# Reading a nanobody interface one swap at a time

The surface covered by this nanobody was a patch of strands, flanked by helices and loops, on a 6-phosphogluconate dehydrogenase NADP-binding domain-containing protein from an unclassified Vulcanisaeta. The sequence used may represent just one domain. All structures and outcomes here were computed, so each verdict reflects a predicted interface rather than a measured affinity.

Target sequence: MKFCIVGLGRMGRGIAVNLLGRGHVVYGYDVNKSVYQSLTNLGLRALNDASECPTDVDYVILALPTGNEVIDVLKQLHTKSTILDTTTMGIEELNEVLNTVNREGLNYLTVRLEGGPKQAE

Starting nanobody (VHH): QVQLVESGGGLVQAGGSLRLSCAASGYLGDVEFLGWFRQAPGKEREGVAAMWLRVGLPLYADSVKGRFTISRDKGKNTVYLQMDSLKPEDTATYYCAAATRDDSGTPDYQWGQGTQVTVSS

A model of the two together, with the target as the first chain:
């Protein structure tokens, strides 16, 4: 499978290493380029910009510090791929993210590991 | 479409261990994540751990990382939560959850009935 990971901090790096270790194709972007050397040694295809995520990836994975950064990245993505967002955020930030998702027509799923609105009731 | 049955809860002393199981039945083709949420009295339901089914990748909340392990039995569509080094703060009702994506791009959750975990000091 092919993946594009935006955010290569602790969570994003951990996902990238695991996917690369399983033989998947992994593209990655982070504003901090110092993470790239160790990851490219494992096979990461480093990007210069989030908008460079290939359109043929199976998933785009977001692992960002805040909902505001998620919103900024969502506005740059022009993808029909499923976006899996691992970013921890509060309920108000999530609602703003979901509004952006609807406006941009994106396929988005948050993997919320903290509290937030129930969407299956 | 998906039915979830939790088991394995109980009373345990601090520092002890429990293993929860969640048997999933029905159509799982649209399920992206199968995992665990918990809710303590007077608190919001929070995510604990999730298995990304298509990839077999576990994700964890920071509060349980290193203590809890999620695993999957592919033959039975069952996920397990091994909970080690339990603390009184882990006391909660634990819910199995299946996360799917609807056509609007927002997550849709199916919930089990919950199993009680009580950690005494």
């Amino acid at each position: 499978m092919k993946f594009c990971i935006v955010g290569l901090g602790r969570m994003g790096r951990g996902i990238a290493v695991n996917l690369l270790g399983r033989g998947h194709v992994v593209y990655g972007y982070d504003v901090n380029k110092s993470v790239y050397q160790s990851l490219t040694n494992l096979g990461l295809r480093a990007l210069n910009d989030a908008s460079e995520c290939p359109t043929d990836v199976d998933y785009v994975i977001l692992a960002l510090p805040t909902g505001n950064e998620v919103i900024d990245v969502l506005k740059q993505l022009h993808t029909k791929s499923t976006i899996l967002d691992t970013t921890t955020m509060g309920i108000e930030e999530l609602n703003e993210v979901l509004n952006t998702v609807n406006r941009e027509g994106l396929n988005y799923l948050t993997v919320r590991l903290e509290g937030g609105p129930k969407q299956a009731e | 479409q998906v039915q979830l049955v939790e088991s394995g809860g109980g009373l345990v002393q601090a520092g002890g261990s429990l293993r929860l199981s969640c048997a999933a039945s029905g159509y799982l083709g649209d399920v992206e994540f199968l995992g665990w949420f918990r809710q303590a009295p007077g608190k919001e339901r929070e995510g604990v751990a999730a298995m990304w089914l298509r990839v077999g990748l576990p994700l964890y909340a920071d509060s349980v990382k290193g203590r809890f392990t999620i695993s999957r039995d592919k033959g039975k569509n069952t996920v397990y939560l091994q909970m080690d080094s339990l603390k009184p703060e882990d006391t909660a009702t634990y819910y199995c959850a299946a996360a799917t994506r609807d056509d609007s791009g927002t997550p849709d959750y199916q919930w089990g009935q919950g199993t009680q975990v009580t950690v005494s000091s």

Residues are numbered sequentially along each chain, without an antibody numbering scheme. At the start, the binder's CDR2 lay against target strand residues F3, Y59, I61 and L84 and helix residues I15, N18 and R22. CDR1 reached target Y59 and V111, and CDR3 met target L109. Each candidate made swaps in the baseline, the best design up to that point.

Candidate 1. R101K changed a CDR3 arginine that only grazed target T82, N107 and Y108. The swap was predicted to stabilize the complex and entered the baseline. The lysine hydrogen-bonded to target N107 and packed against L109. Both side chains are positive, so the gain probably came from the better fit of lysine's slimmer tip.

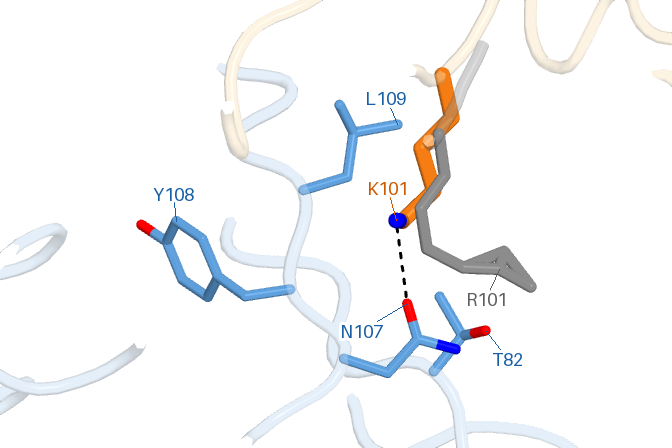
R101K beside target T82, N107, Y108 and L109, with the old side chain gray, the new one orange and target residues blue. The close-ups each come from a single predicted structure, whose polar contacts are dashed; the discussion ignores those that don't recur across predictions.

Candidate 2. A50M + T106L replaced a CDR2 alanine that hardly reached target L113 and a CDR3 threonine resting on target T110. The pair was superior by the score, and both swaps were kept. M50 now packed on target L113, while L106 met the helical target residues L94 and L98. Larger hydrophobic side chains plausibly covered these leucines better, though neither swap was tested alone.

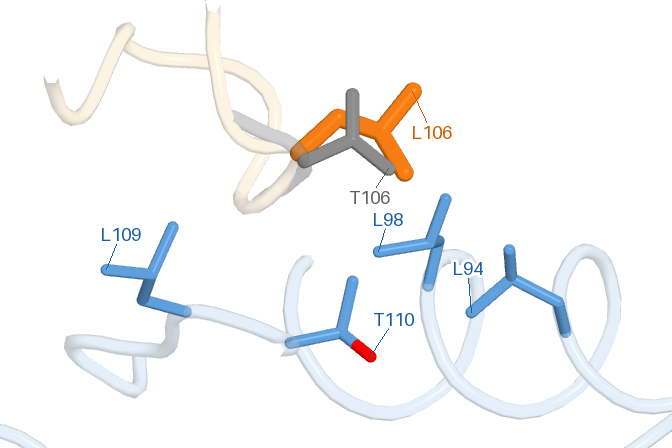
T106L with target L94, L98, L109 and T110.

Candidate 3. L59A shortened a CDR2 leucine that lay against I15 in a target helix. This candidate was predicted to bind much more weakly and was dropped. The alanine merely brushed target L113, and binder F33 lost its contact with target L84. A methyl group was probably too short to fill the leucine's space.

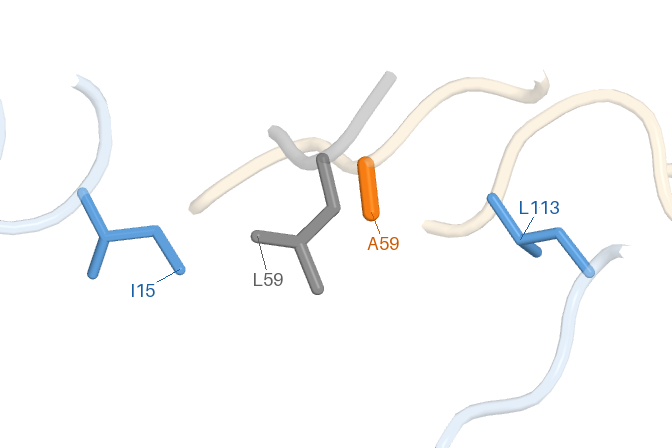
L59A with target I15 and L113.

Candidate 4. L59S put a small polar residue in place of the same leucine on target I15. It was far inferior by the score, so the baseline stood. Serine contacted target L113, but the backbone hydrogen bond between binder G47 and that residue disappeared. Binder F33 also left target L84, and binder L57 left I15. The spread of these losses suggested that the leucine helped seat its neighbors.

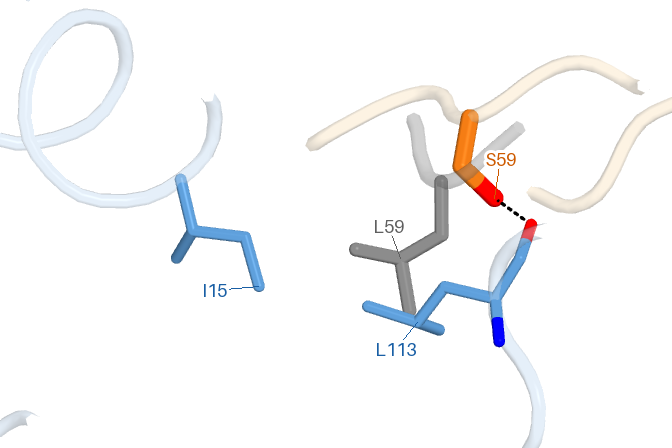
L59S with target I15 and L113.

Candidate 5. R54Y + G56Y altered two CDR2 residues: the arginine hydrogen-bonded to and packed on target Y59, and the glycine's backbone hydrogen-bonded to target R22. Together they were predicted to destabilize the complex greatly, and neither was retained. Y54 made only glancing contact with target Y59, while Y56 kept the backbone bond and added packing on R22. Losing the arginine's contacts or the glycine's flexibility could have been responsible.

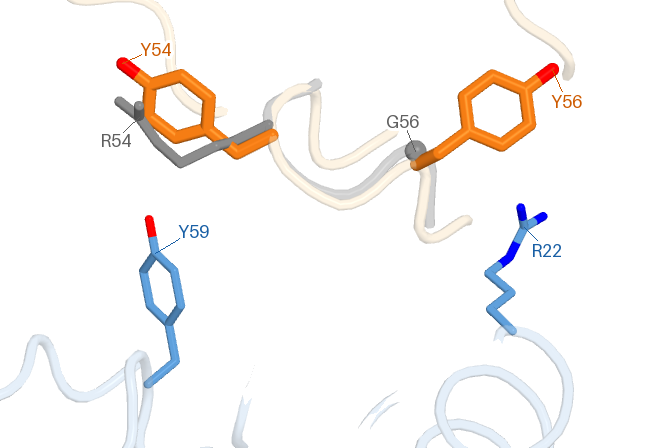
R54Y + G56Y with target R22 and Y59.

Candidate 6. S104W + L106M changed a CDR3 serine at the fringe of target L98 and the leucine on target L94 and L98. Tighter binding was predicted, and this became the baseline. M106 held both leucines and added target T110, whereas W104 only skimmed target L98 and Y108. Elsewhere, binder V55 gained target Y59 and lost M1, binder L59 gained target T86, and binder W52 lost target F3 and I61. Methionine's flexible reach may have helped, but the paired swaps and wider shifts left the credit uncertain.

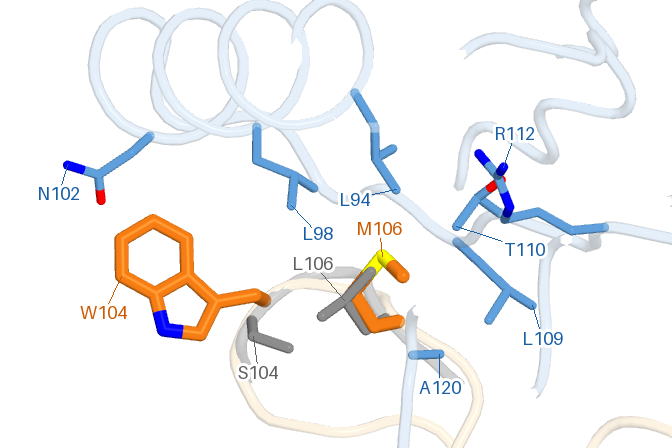
S104W + L106M with nearby target residues including L94, L98, L109 and T110.

Candidate 7. L59H replaced the binder leucine, which now touched target I15, T86 and V111. By the score it was far inferior, and it was discarded. The model could not place the binder with confidence, so no new contacts could be read. A rigid, polar ring probably suited this largely hydrophobic site poorly.

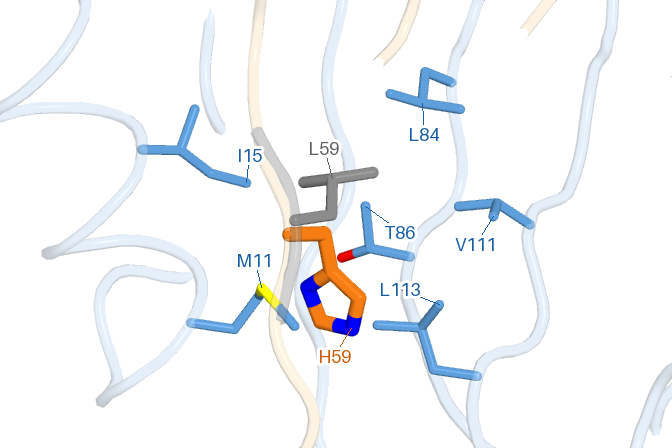
L59H laid onto the baseline pose, with target residues including I15, T86, V111 and L113.

Candidate 8. E32D + L59K shortened a CDR1 glutamate lying on target L109 and put lysine where leucine met target I15, T86 and V111. The combination was predicted to bind far more weakly and was set aside. No reliable binding position emerged. Burying a charge would likely be costly, although E32D may also have contributed.

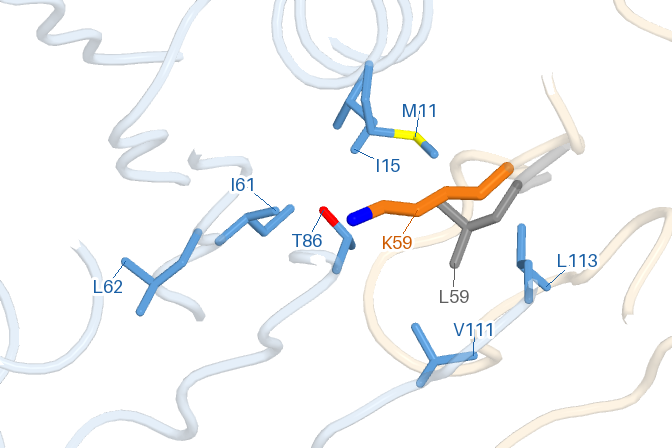
L59K laid onto the baseline pose, with target residues including I15, T86, V111 and L113.

Candidate 9. L59R + G105S changed that same leucine and a CDR3 glycine whose backbone hydrogen-bonded to the backbone of target T110. Severe destabilization was predicted, leaving the baseline in place. Again the binding position was uncertain. Arginine's bulk and charge fit the emerging picture of a site that preferred leucine, but the serine's share was unknown.

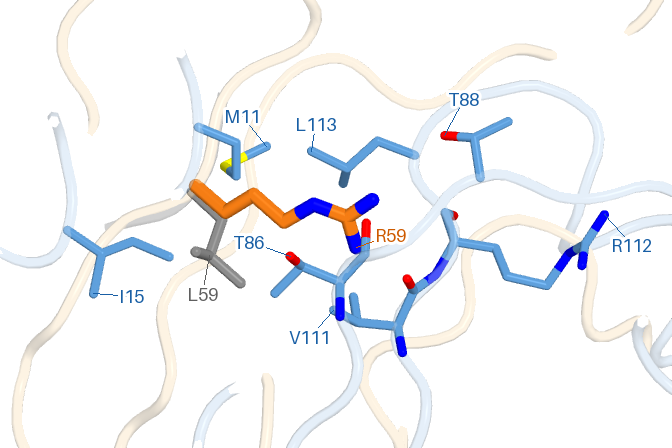
L59R laid onto the baseline pose, with target residues including I15, T86, V111 and R112.

Candidate 10. F33Y + W52F exchanged two aromatics: the CDR1 phenylalanine on target L84, L109 and V111, and the CDR2 tryptophan on target Y59 and L84. The pair was inferior by the score and was not kept. Y33 only brushed target L109, V111 and R112, and F52 traded target Y59 for V111. Binder P107 gained target L109, but binder R54 and L59 lost their packing on target Y59 and T86, respectively. The added hydroxyl, the smaller ring at 52, or both may have loosened the fit over the strands.

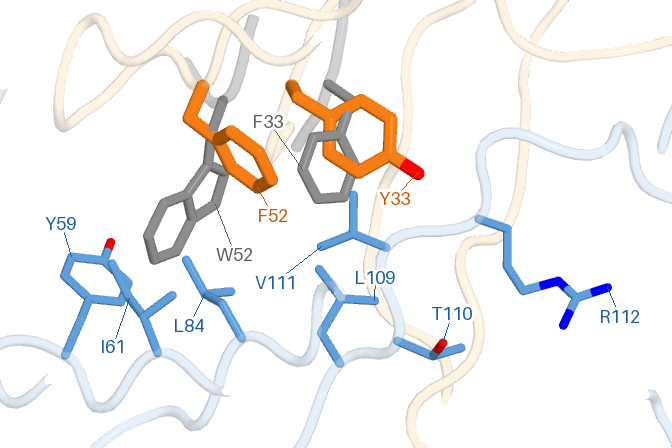
F33Y + W52F with target residues including Y59, L84, L109 and V111.

Candidate 11. L57I moved the branch point of a CDR2 leucine lying along target I15, N18 and L19. Predicted binding weakened, and leucine stayed. Isoleucine kept N18 and L19 but exchanged I15 for R22. Binder V55 lost its backbone hydrogen bond to target R22, and binder R54 and L59 again lost packing on target Y59 and T86. New contacts from binder W52 to target I61 and binder A61 to target L113 apparently did not compensate. Shape, beyond hydrophobicity alone, seemed to matter here.

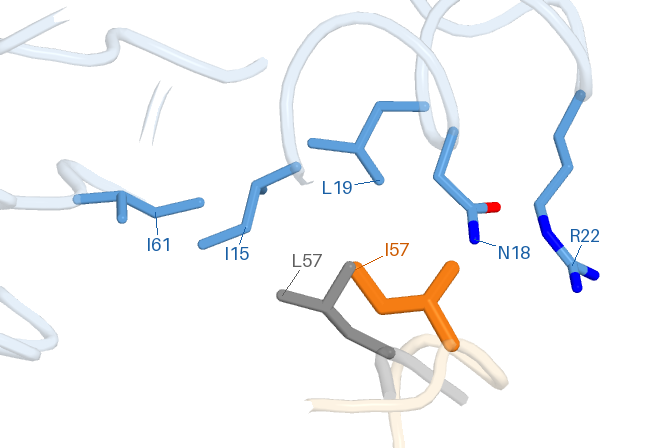
L57I with target I15, N18, L19, R22 and I61.

Candidate 12. G105L + Y109E replaced the CDR3 glycine bonded to the backbone of target T110 and a CDR3 tyrosine resting on target P117. These swaps were predicted to destabilize the complex sharply and were abandoned. The binder had no dependable modelled position. Leucine might have crowded the backbone pairing, and glutamate would be a poor substitute for a ring against proline, but the two effects could not be separated.

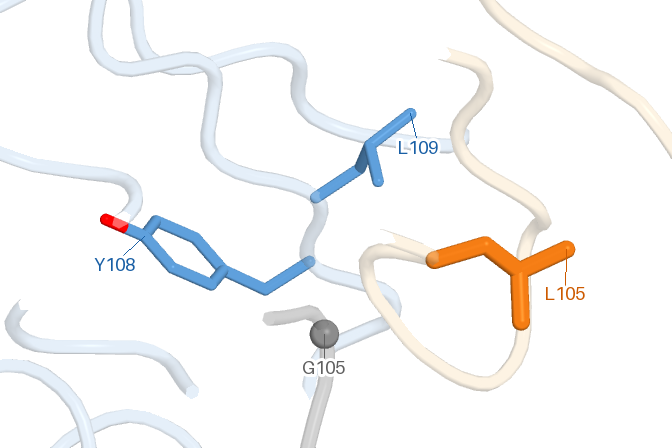
G105L laid onto the baseline pose, with target Y108 and L109.

Candidate 13. V55M + W104D changed a CDR2 valine that packed on target F3 and Y59 and made a backbone hydrogen bond to R22, along with the tryptophan skimming target L98 and Y108. The result was inferior by the score, and the baseline held. M55 preserved the valine's contacts and added target M1, while D104 remained as peripheral as the tryptophan. These contacts did not explain the decline.

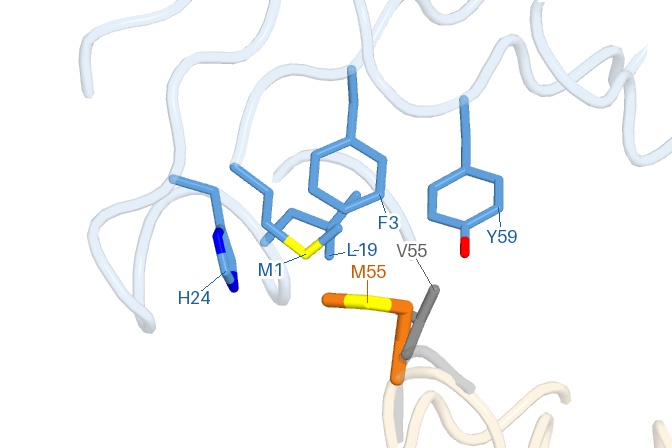
V55M with target M1, F3, L19, H24 and Y59.

Candidate 14. W52F + L57I combined swaps of the tryptophan on target Y59 and L84 and the leucine on target I15, N18 and L19. Much weaker binding was predicted, and both were rejected. F52 sat on target L84 and V111, and I57 retained only L19. Binder F33 lost target L84, and binder R54 no longer packed on target Y59. The drop exceeded that for L57I alone, suggesting that the tryptophan mattered, at least in this combination.

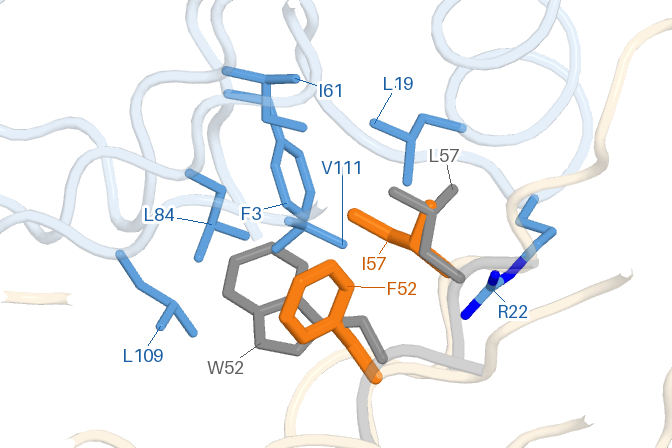
W52F + L57I with target residues including L19, R22, L84 and V111.

Candidate 15. E32N + F33H replaced the CDR1 glutamate on target L109 and the phenylalanine on target L84, L109 and V111. This candidate was far inferior by the score and was not adopted. N32 scarcely reached L109, and H33 kept L109 and V111 but lost L84. Binder R54 came off target Y59, and even separating the like charges of binder D62 and target E114 did not rescue the design. Reduced hydrophobic coverage of the strands was a plausible cause, though neither swap was isolated.

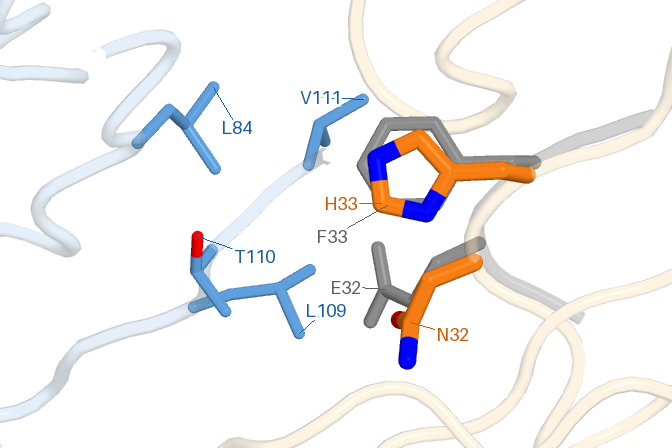
E32N + F33H with target L84, L109, T110 and V111.

The best design overall was candidate 6, which differed from the start by A50M + R101K + S104W + T106M. It was predicted to bind far more tightly than the starting nanobody, and its interface was modelled with confidence.

Final nanobody: QVQLVESGGGLVQAGGSLRLSCAASGYLGDVEFLGWFRQAPGKEREGVAMMWLRVGLPLYADSVKGRFTISRDKGKNTVYLQMDSLKPEDTATYYCAAATKDDWGMPDYQWGQGTQVTVSS

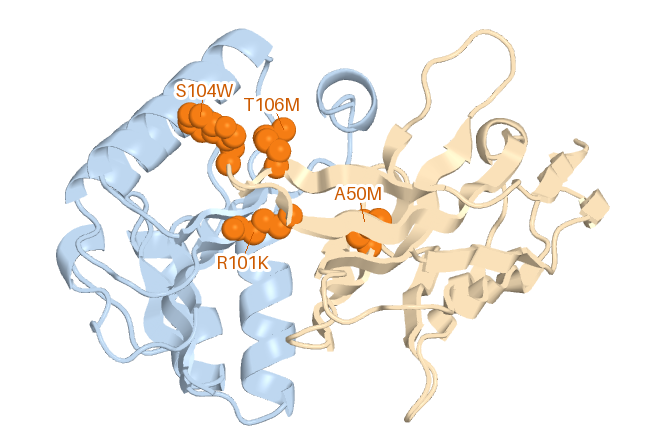
The final complex, with the target pale blue, the binder pale orange and the side chains that differ from the start shown as orange spheres.

For this target, the predictions favored well-fitted hydrophobic side chains. The clearest cases were binder L59 against target I15, T86 and V111, and binder L57 along target I15, N18 and L19. With less certainty, since their swaps came in pairs, they favored F33 and W52 over the target's strands, M50 on target L113, and M106 on target L94, L98 and T110. Lysine was preferred to arginine at binder position 101, beside target L109.

The final model also held backbone hydrogen bonds from binder G47 to target L113, G105 to target T110, and V55 and G56 to target R22. Binder F37, Y109 and W111 surrounded target P117, and binder E44 formed a salt bridge with target K118, although none of these residues was swapped alone. The predictions argued most strongly against small, polar or charged residues at binder position 59, and also against isoleucine at 57. Candidates that put more polar rings at 33, shrank the ring at 52, or added side chains to the glycines at 56 and 105 were all disfavored, so those are changes to approach with caution.